# Substitutions in a minibinder against an Ekhidna MerR-family regulator

The target is a MerR-family DNA-binding transcriptional regulator from Ekhidna.

Target sequence: MSVYSIKDLEHLSGIKAHTIRIWEQRYKLFSPQRTATNIRYYNDNDLKLILNIALLKNHGFKISKIVAMPQEVIQDEVRKVGLANQSFDEKISTLTLAMVELDENLFTKSIDTCIAKFGFEDAMLRIVYPFMRKIGILWLSNSINPAQEHFISHLVRQKLIAKTDEIDMNTKGPLILLFLPEGELHELGLLFANLQLRQNGIKTIFFGQTVPLEALEEVYNQLNPEYMLTAMTTAPKPSEIQKYVNTLSSKFEDCSIYITGGRIIDQDIALPSNVSILNQLEDLIQITQDVTNSKS

Starting binder sequence: NEDDEKLEEAKEEFEELFEKFMDEFGGFLVKYTKEDYKEIHERMKDRLSRKYGLNEEDIKKFDEFIREVFRKYTDL

Predicted structure:
Amino acid sequence: MSVYSIKDLEHLSGIKAHTIRIWEQRYKLFSPQRTATNIRYYNDNDLKLILNIALLKNHGFKISKIVAMPQEVIQDEVRKVGLANQSFDEKISTLTLAMVELDENLFTKSIDTCIAKFGFEDAMLRIVYPFMRKIGILWLSNSINPAQEHFISHLVRQKLIAKTDEIDMNTKGPLILLFLPEGELHELGLLFANLQLRQNGIKTIFFGQTVPLEALEEVYNQLNPEYMLTAMTTAPKPSEIQKYVNTLSSKFEDCSIYITGGRIIDQDIALPSNVSILNQLEDLIQITQDVTNSKS
Amino acid sequence: NEDDEKLEEAKEEFEELFEKFMDEFGGFLVKYTKEDYKEIHERMKDRLSRKYGLNEEDIKKFDEFIREVFRKYTDL
């Protein structure tokens, strides 16, 4: 069951906790529950209510009217607001409401307005990924339903794939192979990396999830790529990472191999000479520049 | 004893949960700040201390354990 603190309500709605408390008392909102340590917590219905108030109040509705409105009327008005020019806090509230209600249209269309205003890359970096970061923290503390997280992750994946499909593939220049180790399913970071590389004119082949080494070896021999990029998040096991990295290096010795992921960034790994750690998104930009410069 | 077992189970589950978190949300797509790690610390400490029924002394030990795990992400 979803569990939110008043601080969560503030962060997700943009309404100060003090103001939420005043509204709770004045309009008799919520029936908050308490933890064993006597700390208030709120459920999805409470979150939806404060999000509806936050979004509609800024567009001329009185709170007393909002709480009396039929749900379908609220949804129609919120969709109109979600398509309007919104502040950052309003965007986070709209995306959160779409997540909690499992409303694909609201989520997707709200992202589309960000894309129209900022362009695809900035919409992802300035709005969508900060939103997913907030959700990740809530997921970790068991504050949200895992299905809600999967719902938004899937919609973001869908946007990344669709955008990548729009880009004419560069057929010239050095080749980067993108893959995930056998057993690895978390591809969102690699999908974004592929999009960024292709937007910068870099030639890529994206193999995606769970690629066995023997299969990778066959394509390496066929394609003779200059670079490889992989992310290790759930696979291999921590005890097997050093062996896997050494195997990649020795099997693909003429290739510059970039590795990343949660199993890599914070680990003591002895890096072979052709293996480098990609610690953050800015390093992907550096890889792109290095590939471009090696051709000039 | 049973109290030592509870603390060790909390530490073990913390590492499993944090590993899954880094697997799902870590890497070069999103960079978490020091403030984010402080929030994660408090949320996980509260969640797992309640789940395993840790006493005040063991909560302090658990707090220290989490701080040690997070040292490479929050400082230096």

All structures, and all gains, losses and neutral effects described here, are computed rather than measured.

## E24R, K31Y and R47L

Together, E24R, K31Y and R47L are predicted to render the binder neither more nor less potent. In helix 1, Arg24 replaces a like-charge pairing with target Glu149 by a salt bridge. However, loop residue 31 trades its hydrogen bond to target Gln280 for a backbone bond to Arg133, and Leu47 in helix 2 loses the bond to the target's Leu140 backbone. Gains and losses may cancel. The starting design remains the parent sequence, the best so far, on which the next variant is built.

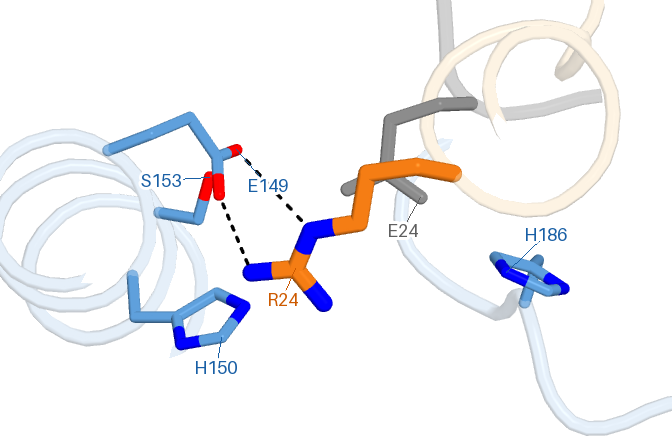
E24R near target Glu149 and His186, with the old side chain gray, the new one orange and target residues blue. Only one of the repeated predictions is pictured each time, with dashes for its possible hydrogen bonds; the description keeps to bonds found in a majority of the models.

## L17R, V30L and R50D

Here L17R, V30L and R50D are examined together, and predicted binding is enhanced. In helix 1, Leu17 only grazes target Leu140, whereas Arg17 hydrogen-bonds to the backbone of Trp139 and Leu140. Loop residue Leu30 packs on target Tyr129 and Arg133, as valine does. Position 50 in helix 2, previously without a stable partner, gains a hydrogen bond to target Thr37. The new polar contacts may explain the gain, although no substitution is isolated. All three are carried forward.

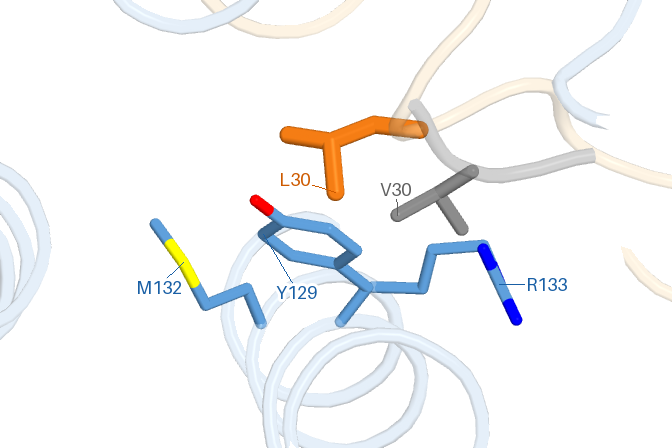
V30L beside target Tyr129, Met132 and Arg133.

## F25Y, G27A and L29N

For the variant combining F25Y, G27A and L29N, we would expect weaker binding than the parent's. Tyr25 in helix 1 gains a hydrogen bond to target Glu149 but loses packing on Trp139, while loop position 27 stays marginal. Asn29 gives up leucine's contacts with target Leu188, Gly189 and Leu281. A polar amide probably suits this nonpolar patch poorly. The parent is retained.

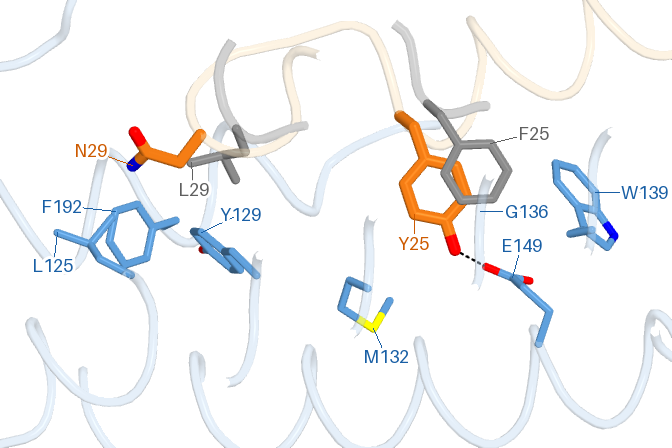
L29N and F25Y among target Tyr129, Trp139, Glu149 and Phe192.

## F21Y

F21Y renders the binder less potent in the prediction. Phe21 in helix 1 packs on target Gly136, Trp139 and Leu140; tyrosine exchanges Trp139 for Ile137. Its hydroxyl finds no hydrogen-bond partner on the target and may disturb the fit. Phenylalanine stays.

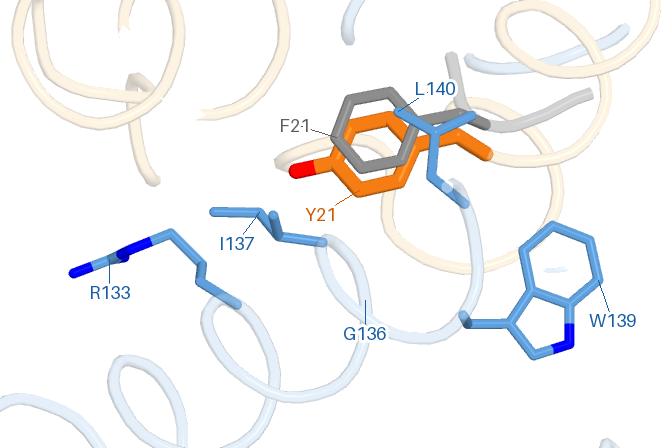
F21Y against target Gly136, Ile137, Trp139 and Leu140.

## I40V

With I40V in helix 2, predicted binding is diminished. Valine still touches target Ile137 and Leu140, but being smaller, it probably fills the space less well. Binder Arg43 also loses its hydrogen bond to target Ser141. The substitution is dropped.

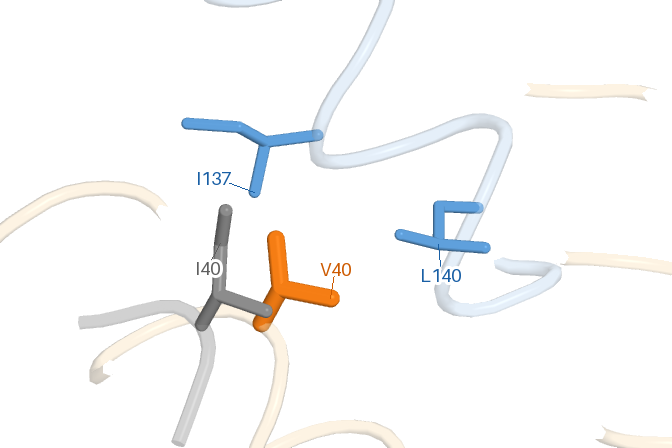
I40V beside target Ile137 and Leu140.

## E24L

For the E24L variant, we would expect binding on par with the parent's. Glu24 hydrogen-bonds to target His186, whereas leucine packs on His186 and Trp139, apparently an even exchange. The parent is unchanged.

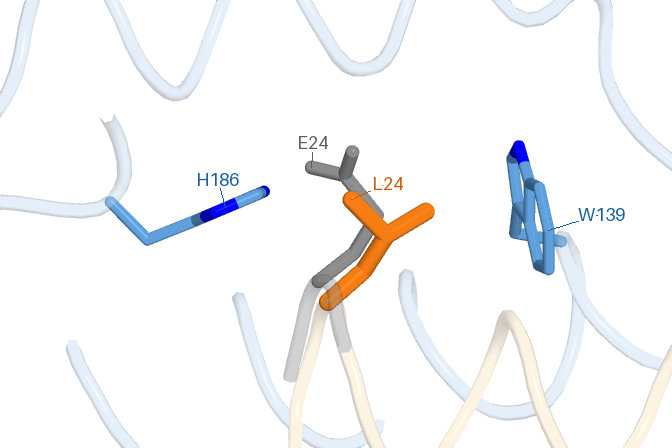
E24L near target Trp139 and His186.

## E24R

E24R alone is predicted to render the binder more potent. Arginine gives up the bond to target His186 but packs on Trp139, forms a salt bridge with Glu149 and hydrogen-bonds to His150. Unlike leucine, it complements the nearby negative charge, which plausibly explains the gain. Its earlier neutral showing may reflect the accompanying substitutions or the different parent. Arg24 is carried forward.

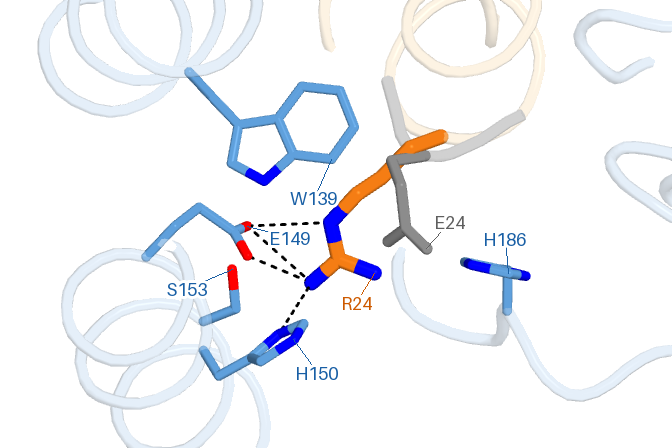
E24R among target Trp139, Glu149, His150 and His186.

## K20L

Here K20L, in helix 1, is examined. Computed binding is diminished by it. Both side chains pack on target Trp139, so the contacts do not explain the loss. Lysine is kept.

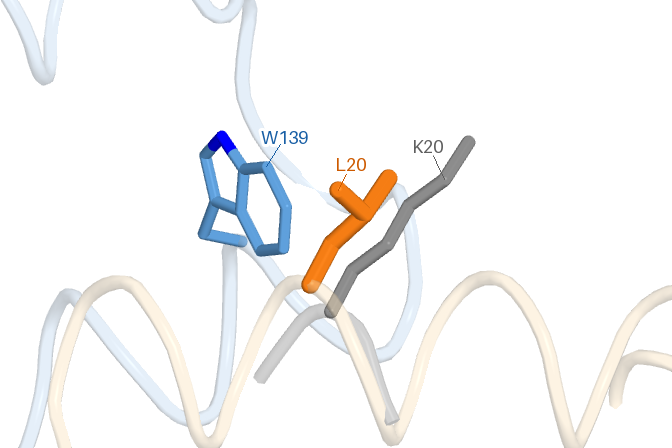
K20L beside target Trp139.

## E39Y

We would expect the E39Y variant to bind more weakly than the parent. In helix 2, tyrosine replaces glutamate's hydrogen bond to target His11 with one to Asp8 and packs more widely. However, binder Arg47 loses its salt bridge to Asp8 and its bond to target Ser143, and binder Arg43 shifts partners. The ring may disrupt this polar network, and Glu39 is retained.

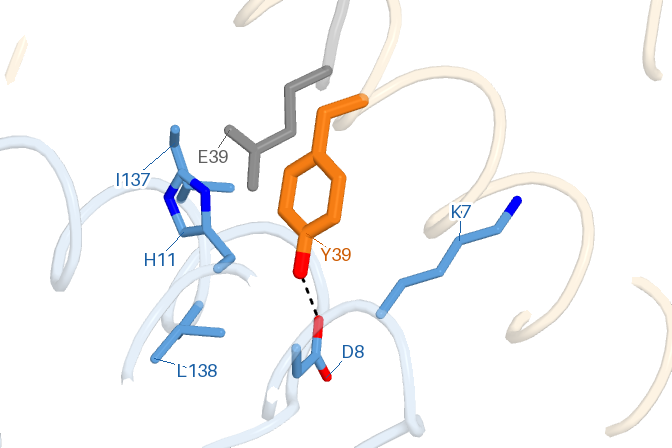
E39Y near target Lys7, Asp8, His11 and Ile137.

## M22R

M22R leaves the binder's predicted potency about the same. Met22 in helix 1 scarcely reaches target Gly262, and arginine hydrogen-bonds to that residue's backbone. Such a peripheral bond may offer little over contact with water. It is not carried forward.

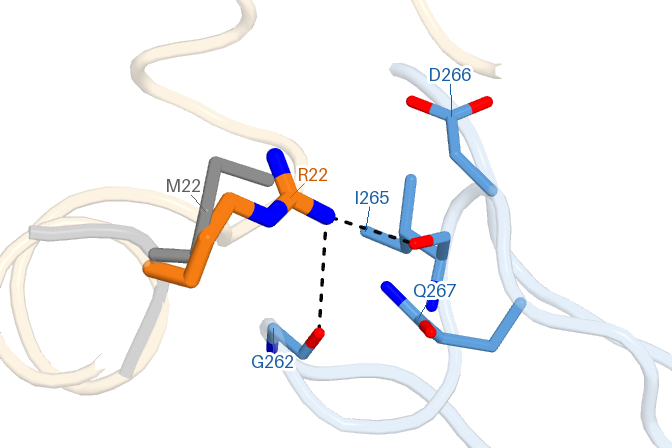
M22R near target Gly262 and Asp266.

## R17Y, D23H and L29V

Here R17Y, D23H and L29V are examined together. Predicted binding is greatly diminished. Tyr17 loses the hydrogen bond to the target's Leu140 backbone, His23 in helix 1 loses the salt bridge to target Arg263, and the shorter Val29 no longer reaches target Leu188 or Gly189. Any of these could contribute, and none is kept.

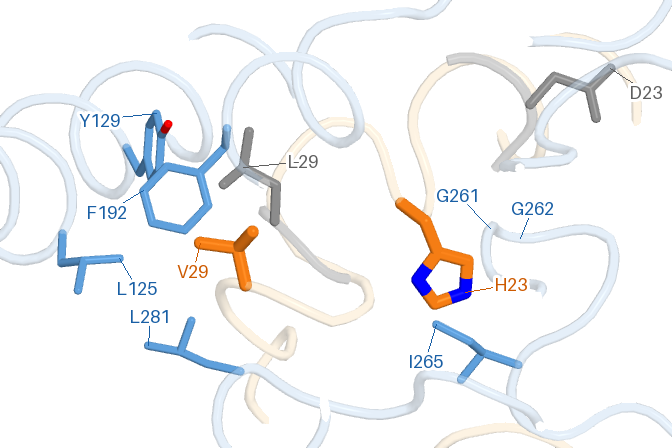
L29V and D23H near target Tyr129, Phe192 and Gly262.

## F18Y, R24L and D50H

With F18Y, R24L and D50H, we would expect far weaker binding than the parent's. In the parent, Phe18 of helix 1 only brushes target Leu140, Arg24 pairs with Glu149, and Asp50 bonds to Thr37. The variant cannot be placed reliably on the target, so its contacts offer no explanation. The parent stands.

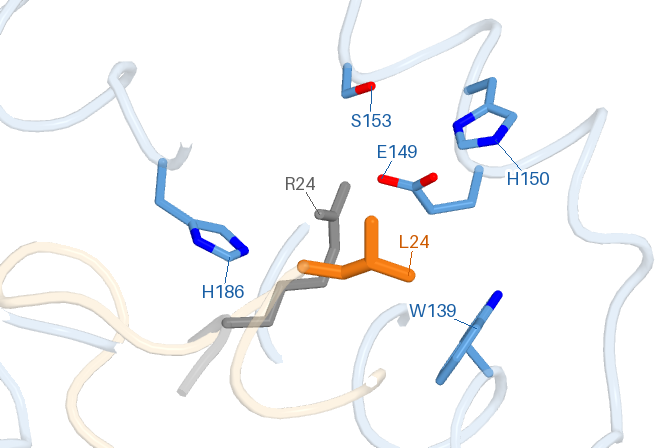
R24L and the target site around Trp139, Glu149 and His150.

## I40M

I40M is predicted to render the binder more potent. Methionine contacts target Ile137 and Leu140, as isoleucine does, while binder Arg17 and Phe21 gain packing on target Trp139. Given the loss with valine, a longer, flexible side chain seems to fit this surface better. Met40 joins the parent sequence.

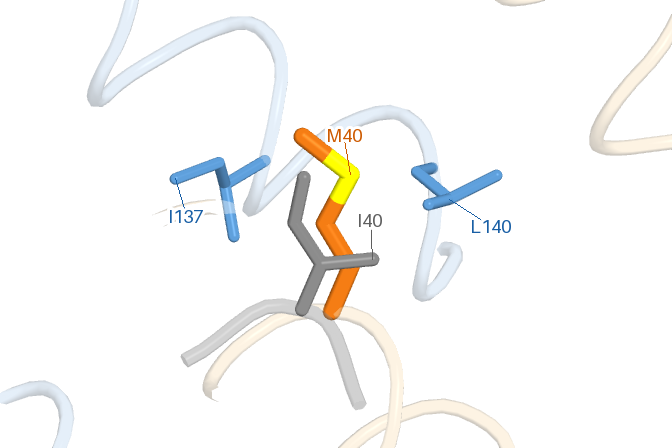
I40M against target Ile137 and Leu140.

## F25Q, L29S and D50N

When F25Q, L29S and D50N are combined, computed binding is greatly diminished. Gln25 loses the ring's packing on target Gly136, Trp139 and Glu149. Ser29 retains only Tyr129 from leucine's patch, and Asn50 loses the hydrogen bonds to target Thr35 and Thr37. Lost nonpolar packing is a likely cause, though the effects cannot be separated. The variant is discarded.

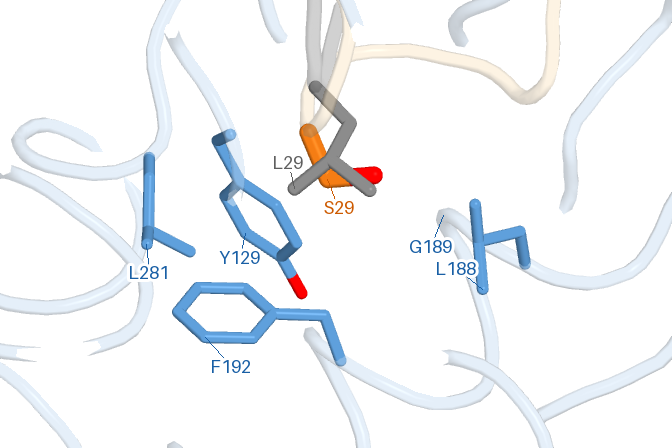
L29S facing target Tyr129, Leu188, Phe192 and Leu281.

## F21M, M44I and Y73G

For the variant with F21M, M44I and Y73G, we would expect much weaker binding than the parent's. Met21 keeps phenylalanine's partners, and Ile44 in helix 2 keeps target Leu140 but loses Ser141. Gly73 in helix 3 gives up a faint contact with target Asp266. These modest changes do not readily explain so large a loss, although glycine may destabilize the helix. The parent is kept.

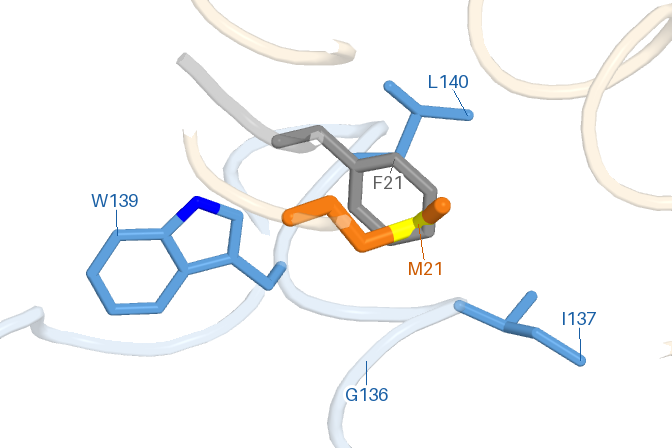
F21M against target Gly136, Trp139 and Leu140.

## R17Y, F25W and L29M

Together, R17Y, F25W and L29M render the binder far less potent in the prediction. Tyr17 forfeits the hydrogen bonds to the target backbone, Trp25 exchanges target Trp139 for Met132, and Met29 loses target Tyr129 and Leu188. Hydrophobic character alone appears insufficient, but no single substitution can be blamed. None is adopted.

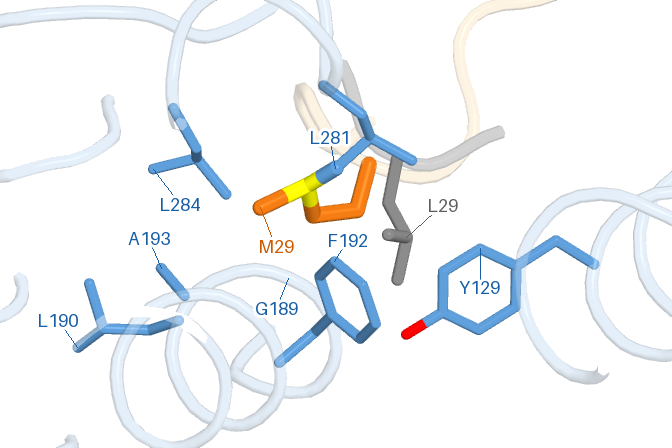
L29M near target Tyr129, Phe192 and Leu281.

## Final design and target preferences

The best design carries L17R, E24R, V30L, I40M and R50D. It is predicted to bind far better than the starting design, with a confidently modelled interface.

Final binder sequence: NEDDEKLEEAKEEFEERFEKFMDRFGGFLLKYTKEDYKEMHERMKDRLSDKYGLNEEDIKKFDEFIREVFRKYTDL

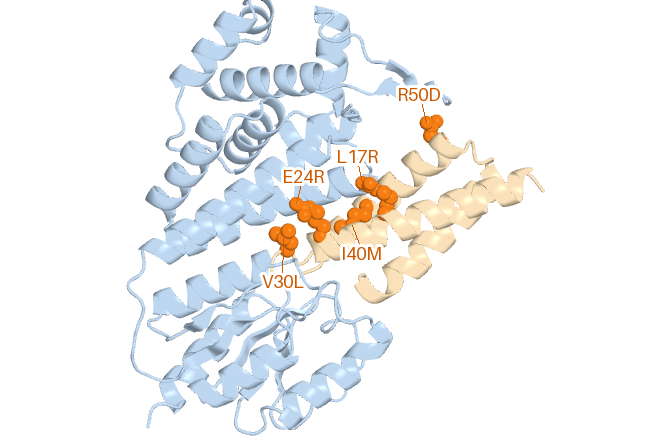
The final complex, with the target pale blue, the binder pale orange and the substituted side chains as orange spheres.

The predictions favor close nonpolar packing on the target helix bearing Gly136, Ile137, Trp139 and Leu140, supplied by binder Phe21, Phe25, Met40 and Met44. At position 40, methionine is preferred to isoleucine, and isoleucine to valine. Binder loop residues Phe28, Leu29 and Leu30 cover the adjoining patch around target Tyr129, Gly189, Phe192 and Leu281. Every variant replacing Phe25 or Leu29 fares worse, though always with other substitutions present.

Around this core, the predictions favor complementary polar side chains: binder Arg24 against target Glu149, and Arg43 and Arg47 against target Asp8. Binder Arg17, bonding to the target's Trp139 and Leu140 backbone, and Asp50, bonding to Thr35 and Thr37, are supported only as part of a group. The predictions argue against tyrosine at 21 or 39, leucine at 20 and valine at 40, and suggest caution with small or polar residues at 29.